A minibinder for a DUF7351 domain protein, mutation by mutation

The starting design is a 63-residue minibinder, with a helix and four strands, modelled against a DUF7351 domain-containing protein from Haloglomus irregulare.

Target sequence: MVYFANYPAAGLVDRSTQEAAEAGLFRCLLDQAYLMQGVCRECGGHVDATLSVCEDHDSAGGHQCGACGTRSPVWADQRCRTCGFGKRLPIELCCLGLTPVIGFLDDREINAFAPTFEEIVNLLEVHSETSVSGDPLAVTVTISGERESVSVEFDEEMNIRSIDRPTAKAVD

Starting binder sequence: SEEEEVEEALEVVEKVEELAKEEDENKIREYVVESSSGRIYKVLRLRGVYFLLSKNGKLFFVF

Modelled complex:
């Protein structure tokens, strides 16, 4: 599955390919902070969200699913009902627009405002898991560290049902 | 169309996968690839995640 965007050509001046990737992902994160609050960045209108789920998803071993072509079983389409501004992204990237997730990454010394390409890849490939339950649809994204995790549970309209930050118990 | 752009991005990823068969997947590497339509892409690869940049400023992430 492919995310794509237009990047103004002037913004590519004096950037390496890796710097452009990181700048593009940063712009995506800022958009997600707006969209996750239901606020259109362009016009301030209401943002609606729908989820697309791969029914026969198989990404065992971290590979892309043969049925949908992506690692993530869930994609979100977030769209302003007034001006049509929106994004289609894997649900794991949508979570980067949430304060508890940003704080979790900061605790692990990952700066969400200047992530490296490797840090983003590690997040998507190694440190995140998405589970889906049906009837009614519920989607849980868990981002894990060594001793902590953060989990976000969504309904089918991307309303947040819970955010949980369990910690491993310390010795005592 | 969006479908044509997605299909071309996937074509480019397949070309990079072939070039990278023997390379360390845990190291970021850049490739320059021409699609069947003649467009030139700069590509970053790390562990099955791809970033594509065309010279006209289109960005693609393949996850």
């Amino acid at each position: 599955m492919v995310y794509f965007a237009n990047y103004p050509a002037a913004g590519l001046v004096d950037r390496s390919t890796q710097e452009a990737a990181e700048a593009g992902l940063f712009r995506c994160l800022l958009d997600q902070a707006y969209l996750m609050q239901g606020v259109c960045r362009e016009c301030g209108g209401h943002v609606d969200a729908t989820l697309s789920v791969c029914e026969d998803h198989d990404s065992a071993g971290g590979h892309q699913c043969g049925a949908c072509g992506t690692r993530s079983p869930v994609w979100a389409d977030q769209r302003c009902r007034t001006c049509g501004f929106g994004k289609r992204l894997p649900i794991e990237l949508c979570c980067l627009g949430l304060t508890p997730v940003i704080g979790f990454l900061d605790d692990r010394e990952i700066n969400a405002f200047a992530p490296t390409f490797e840090e983003i890849v590690n997040l998507l490939e190694v440190h995140s898991e998405t589970s889906v339950s049906g009837d009614p649809l519920a989607v849980t994204v868990t981002i894990s560290g060594e001793r902590e995790s953060v989990s976000v549970e969504f309904d089918e309209e991307m309303n947040i049902r819970s955010i949980d930050r369990p910690t491993a118990k310390a010795v005592d | 169309s969006e479908e044509e752009e997605v299909e071309e991005a996937l074509e480019v990823v397949e070309k990079v996968e072939e070039l990278a068969k023997e390379e360390d997947e845990n190291k970021i590497r850049e490739y320059v690839v021409e699609s069947s339509s003649g467009r030139i892409y700069k590509v970053l690869r790390l562990r099955g995640v791809y970033f594509l940049l065309s010279k006209n400023g289109k960005l693609f992430f393949v996850f």

The binder's fourth strand runs alongside the target's N-terminal strand, forming backbone hydrogen bonds to target Met1, Tyr3, Ala5 and Tyr7. Its helix rests against target Val2 and Phe4, while its middle strands cover the helical surface around target Thr17, Ala21, Phe117 and Val121. All structures and outcomes here are computed, with a model's assessment of the interface standing in for binding measurements. Each round mutates the parent sequence, the best binder so far.

Round 1 changes arginine 47 to glutamate, lysine 58 to serine and phenylalanine 63 to glutamine. The variant ranks lower. Binder Arg47 has a salt bridge with target Glu125 that glutamate cannot keep, and binder Gln63 gives up the ring's hydrophobic contacts with target Pro90, Leu93 and Leu124. Either loss could outweigh the contact that binder Ser58 gains with target Phe4.

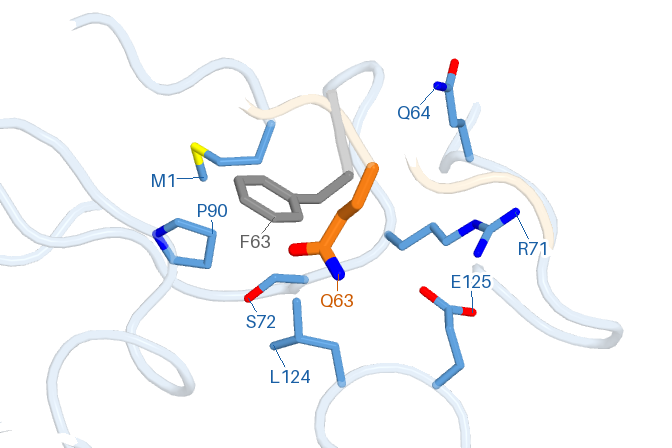
Phenylalanine 63 to glutamine near target Met1, Arg71, Pro90 and Leu124, with the old side chain gray, the new one orange and target residues blue. These views use one predicted model apiece and draw its polar contacts as dashes; the discussion ignores those that don't recur across predictions.

Round 2 takes leucine 46 to lysine, and the calculation disfavors it. On the binder's second strand, leucine lies against target Glu118 and Val121. Lysine keeps the Val121 contact and forms a salt bridge with Glu118, so an added ion pair is no guarantee of improvement. The cost of drawing charged groups out of water may offset it.

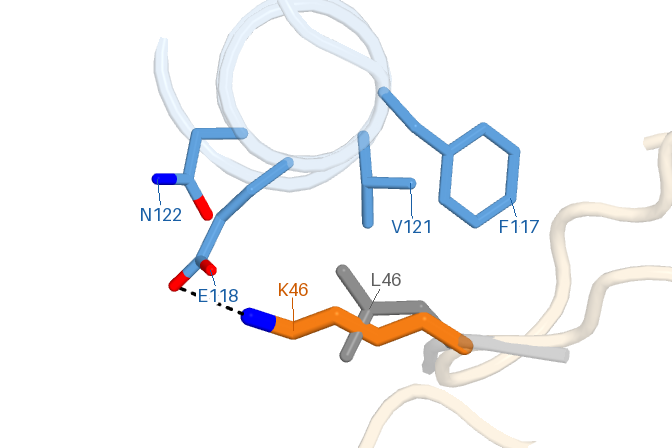
Leucine 46 to lysine beside target Glu118 and Val121.

In round 3, glycine 48 to arginine ranks higher. This loop glycine only grazes the target, whereas arginine lies against target Arg71 and makes a backbone hydrogen bond to target Glu125. The long side chain probably helps by reaching surface that glycine leaves uncovered. Arg48 enters the parent sequence.

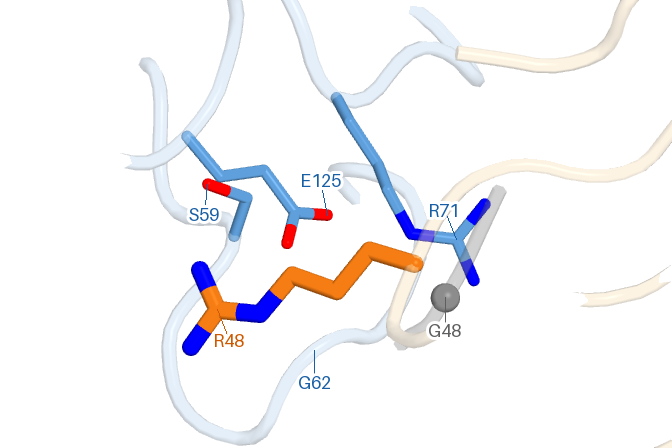
Glycine 48 to arginine near target Gly62, Arg71 and Glu125.

Round 4 pairs glutamate 17 to tyrosine with arginine 48 to aspartate, and the result ranks lower. Binder position 17, on the helix, makes no lasting contact in either form. Binder Asp48 keeps the backbone hydrogen bond but loses target Arg71 and brings a negative charge close to target Glu125, making repulsion a plausible cause.

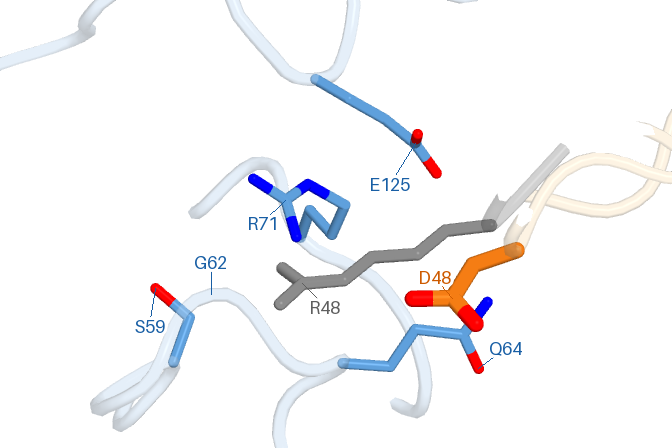
Arginine 48 to aspartate near target Arg71 and Glu125.

Round 5 introduces leucine 59 to isoleucine and phenylalanine 61 to tyrosine, both on the fourth strand. The calculation favors the pair. Binder Ile59 touches target Ala5 and Tyr7 just as leucine does. Binder Tyr61 keeps the ring against target Tyr3 and Leu25, reaches Gly24, and adds hydrogen bonding to the target backbone at Ala21 and Leu25. The hydroxyl is an attractive explanation, although the mutations are not separated here. Both are carried forward.

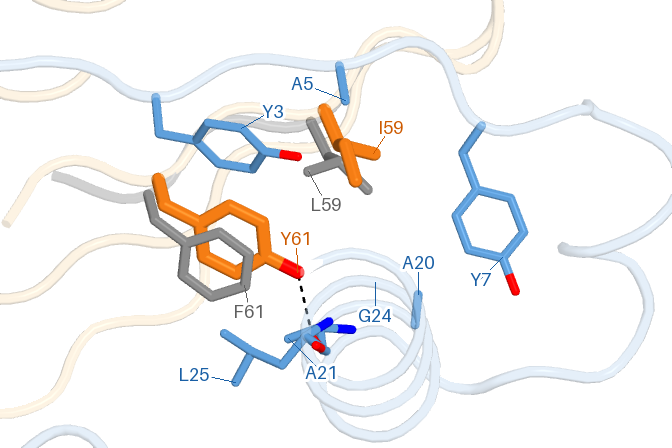
Phenylalanine 61 to tyrosine and leucine 59 to isoleucine among target Tyr3, Ala5, Tyr7, Ala21, Gly24 and Leu25.

Round 6, isoleucine 59 to valine with valine 62 to methionine, ranks far lower. Both positions keep their partners, target Ala5 and Tyr7 for the first and Val2 for the second, and binder Leu10 loses touch with that Val2. Such small shifts do not explain so large a drop.

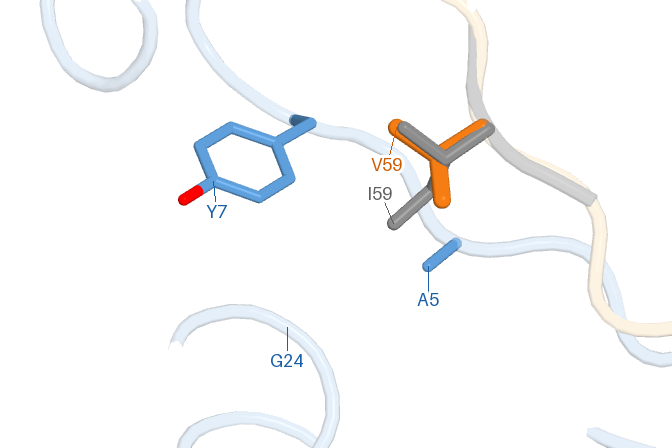
Isoleucine 59 to valine near target Ala5, Tyr7 and Gly24.

Round 7 turns lysine 42 to threonine, with essentially no change in rank. Threonine, on the second strand, sits more closely against target Thr17, but the hydrogen bond from binder Gly57 to target Tyr7 disappears, along with that from binder Lys58 to target Asn6. The parent sequence stays.

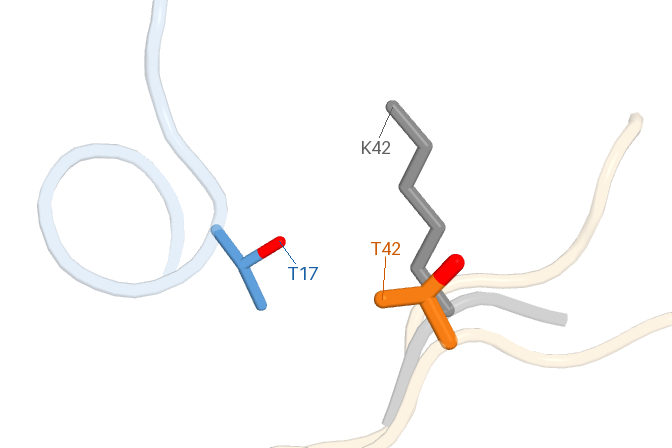
Lysine 42 to threonine beside target Thr17.

Round 8 combines tyrosine 61 to isoleucine with phenylalanine 63 to serine and ranks about level with the parent sequence. Backbone pairing with target Tyr3 and Met1 survives, but the rings' contacts with target Gly24, Leu25, Pro90, Leu93 and Leu124 vanish. A new salt bridge between binder Glu2 and target Arg79 may compensate in part, though the contacts leave this tolerance largely unexplained. Neither mutation is kept.

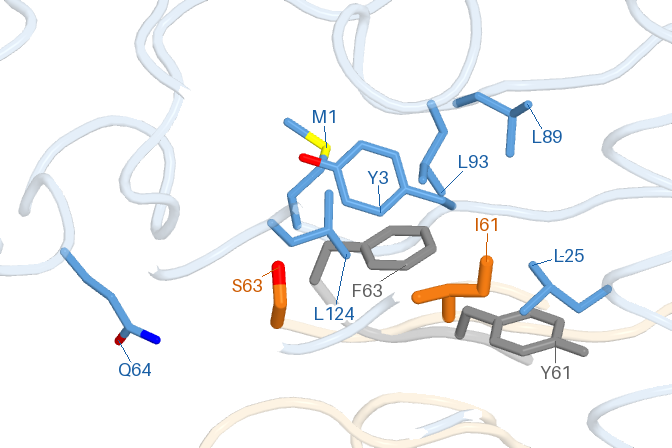
Phenylalanine 63 to serine and tyrosine 61 to isoleucine near target Met1, Tyr3, Leu25, Leu93 and Leu124.

In round 9, leucine 10 to phenylalanine and arginine 48 to lysine are together disfavored. Binder Phe10 still meets target Val2. Binder Lys48 keeps the positive charge and rests on target Arg71, where the arginine in this parent's model only skims the target. Binder Tyr61 loses target Gly24, but no clear cause emerges.

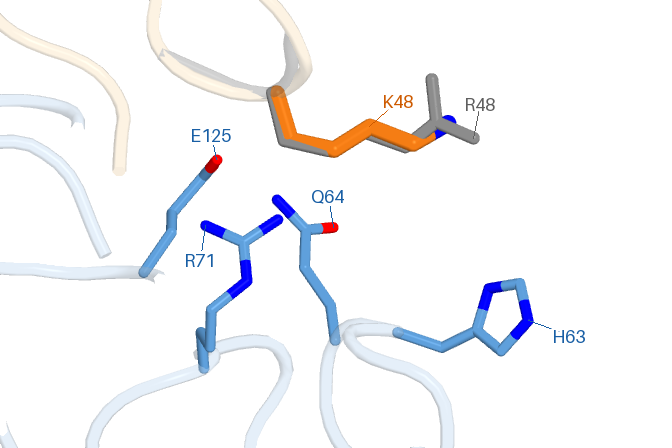
Arginine 48 to lysine near target His63, Gln64, Arg71 and Glu125.

Round 10 makes the mutations leucine 10 to threonine, leucine 46 to glutamine and valine 49 to isoleucine. This combination ranks higher. Binder Thr10 lets go of target Val2, and binder Gln46 retains target Glu118 and Val121 while releasing Phe117. Binder Ile49, on the third strand, stays against target Phe117 and Val121, where its extra carbon may improve the fit. Elsewhere, binder Glu5 gains target Phe4 and binder Ile28 gains target Glu118. No single mutation can take the credit, and all three join the parent sequence.

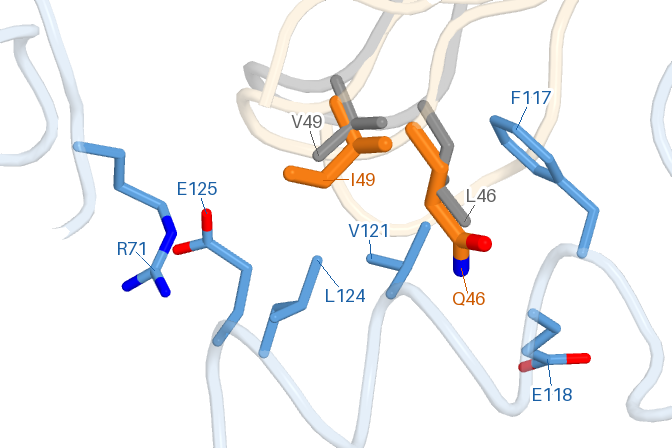
Valine 49 to isoleucine and leucine 46 to glutamine against target Phe117, Glu118 and Val121.

Round 11, glutamate 2 to lysine with asparagine 56 to lysine, leaves the rank about where it is. Binder position 2 loosens its contact with target Phe4, and binder position 56 only brushes target Ala9 either way. Charge seems to matter little at these margins, and the parent sequence is retained.

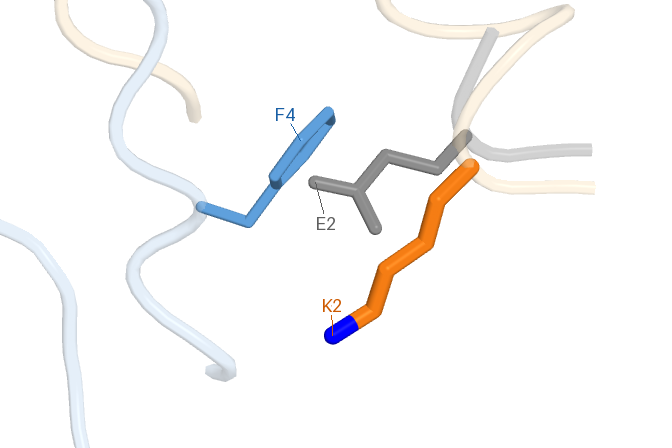
Glutamate 2 to lysine beside target Phe4.

Round 12 changes arginine 29 to histidine, which the calculation neither favors nor disfavors. Neither side chain at this first-strand position engages the target, so the neutral result is unsurprising, even though neighboring binder Ile28 slips off target Glu118.

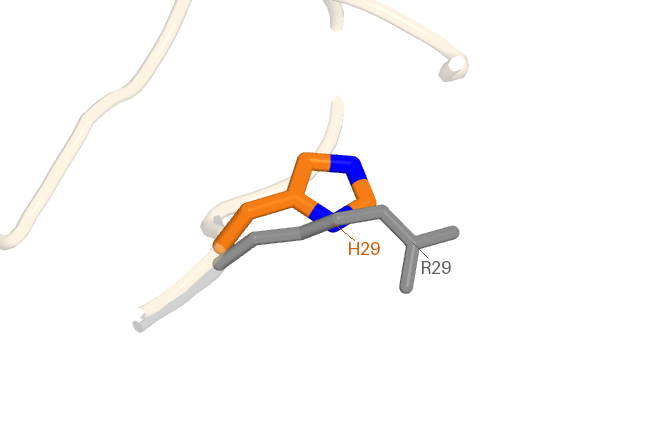
Arginine 29 to histidine, with no target residue near enough to be drawn.

Round 13 brings together valine 6 to isoleucine, lysine 58 to glutamine and phenylalanine 63 to leucine. It ranks lower. Binder Ile6 keeps target Val2 but loses Phe4, and binder Gln58 hardly reaches the target. Binder Leu63 holds target Pro90 and finds Trp75, while giving up Tyr3, Leu93 and Leu124.

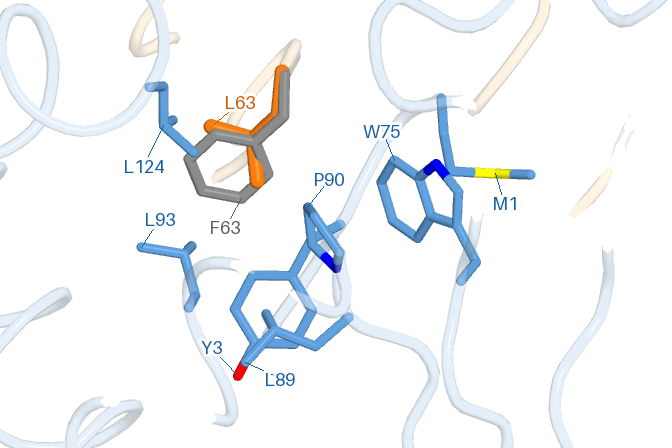
Phenylalanine 63 to leucine among target Tyr3, Trp75, Pro90, Leu93 and Leu124.

Round 14 repeats valine 6 to isoleucine and lysine 58 to glutamine, this time with asparagine 56 to lysine, and the rank is essentially unchanged. Binder Ile6 touches both target Val2 and Phe4, while the other two remain peripheral. This points to Leu63 as the likely liability in round 13, although the serine of round 8 shows that losing that ring is not always costly. The parent sequence stands.

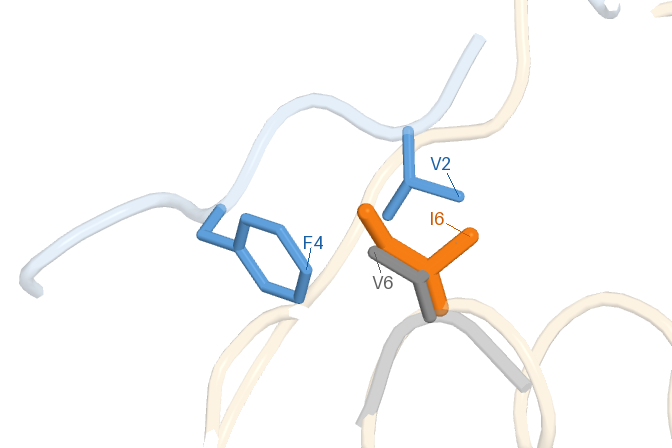
Valine 6 to isoleucine against target Val2 and Phe4.

In round 15, tyrosine 61 to valine is strongly disfavored. Valine keeps the backbone pairing and contact with target Tyr3, but loses target Ala5, Ala21, Gly24 and Leu25 and the hydroxyl's hydrogen bonds. As a lone mutation, it shows that the predicted interface of this parent depends on Tyr61. Isoleucine loses similar contacts in round 8 without penalty, so the cost may depend on the exact replacement or the surrounding sequence.

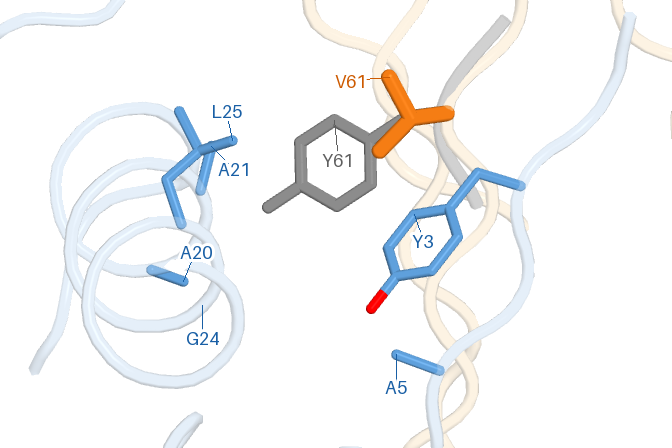
Tyrosine 61 to valine among target Tyr3, Ala5, Ala21, Gly24 and Leu25.

Round 16 changes glutamate 5 to alanine, arginine 48 to isoleucine and tyrosine 61 to phenylalanine, and the design ranks far lower. Binder Ala5 no longer reaches target Phe4. In this parent, binder Arg48 spreads across target Gly62, His63 and Arg71 and forms a salt bridge with Glu125, whereas isoleucine retains only Arg71. Binder Phe61 keeps much of the ring's packing but cannot hydrogen-bond to the target helix. These reversals of earlier gains probably both contribute.

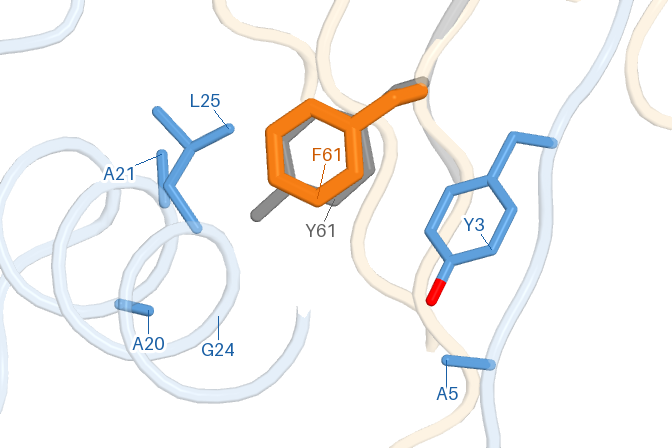
Tyrosine 61 to phenylalanine among target Tyr3, Ala21, Gly24 and Leu25.

Round 17 takes glutamate 2 to asparagine and valine 6 to asparagine, with no appreciable effect on rank. Binder Asn2 drifts from target Phe4, while binder Asn6 still meets target Val2 and Phe4. This end of the helix appears to accept polar side chains, but the mutations are not adopted.

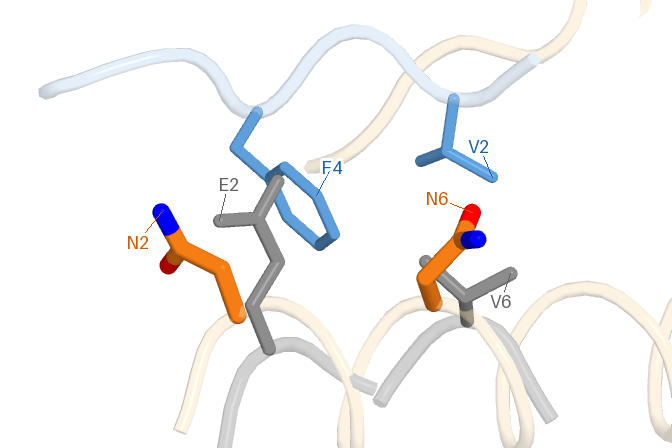
Valine 6 to asparagine and glutamate 2 to asparagine beside target Val2 and Phe4.

In round 18, arginine 47 to tyrosine and isoleucine 49 to phenylalanine are heavily disfavored. Binder Tyr47 abandons target Val121 and Glu125. Binder Phe49 keeps target Phe117 and Val121 and adds Ile120, yet binder Gln46 loses target Glu118. The rings may be too bulky here, or the loss of arginine beside an acidic residue may dominate.

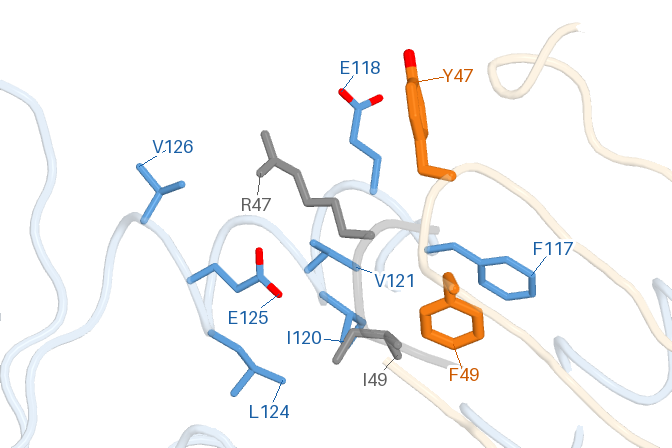
Isoleucine 49 to phenylalanine and arginine 47 to tyrosine near target Phe117, Ile120, Val121 and Glu125.

The best design overall comes from round 10 and carries Thr10, Gln46, Arg48, Ile49, Ile59 and Tyr61. It ranks far higher than the start, and its interface is predicted with confidence.

Final binder sequence: SEEEEVEEATEVVEKVEELAKEEDENKIREYVVESSSGRIYKVLRQRRIYFLLSKNGKIFYVF

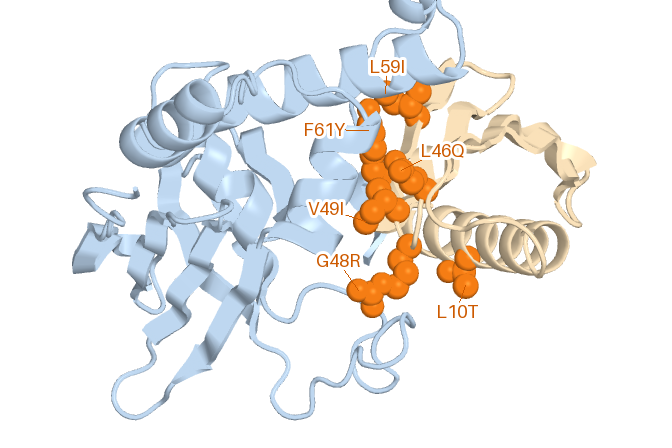
The final complex, with the target pale blue, the binder pale orange and the side chains that differ from the start as orange spheres.

The predictions favor a binder that pairs a strand with the target's N-terminal strand and reaches from it onto the adjacent helices. At binder position 61 they favor tyrosine, whose ring lies against target Tyr3, Gly24 and Leu25 while its hydroxyl bonds to the helix backbone. Isoleucine at 59, over target Ala5 and Tyr7, and phenylalanine at 63, against target Pro90, Leu93 and Leu124, accompany it in the best design, though neither is tested alone.

Near target Glu125, the calculation favors arginine at binder position 48, and every variant lacking binder Arg47 ranks lower. Over target Phe117 and Val121, the best design places a medium-sized aliphatic residue, Ile49, near the uncharged Gln46. Binder positions 2, 6, 29, 42, 56 and 58 appear tolerant.

The clearest things to avoid are valine at binder position 61 and lysine at 46. Evidence from combined mutations also argues against acidic residues at 47 or 48, rings at 47 and 49 together, leucine at 63, and valine at 59 paired with methionine at 62.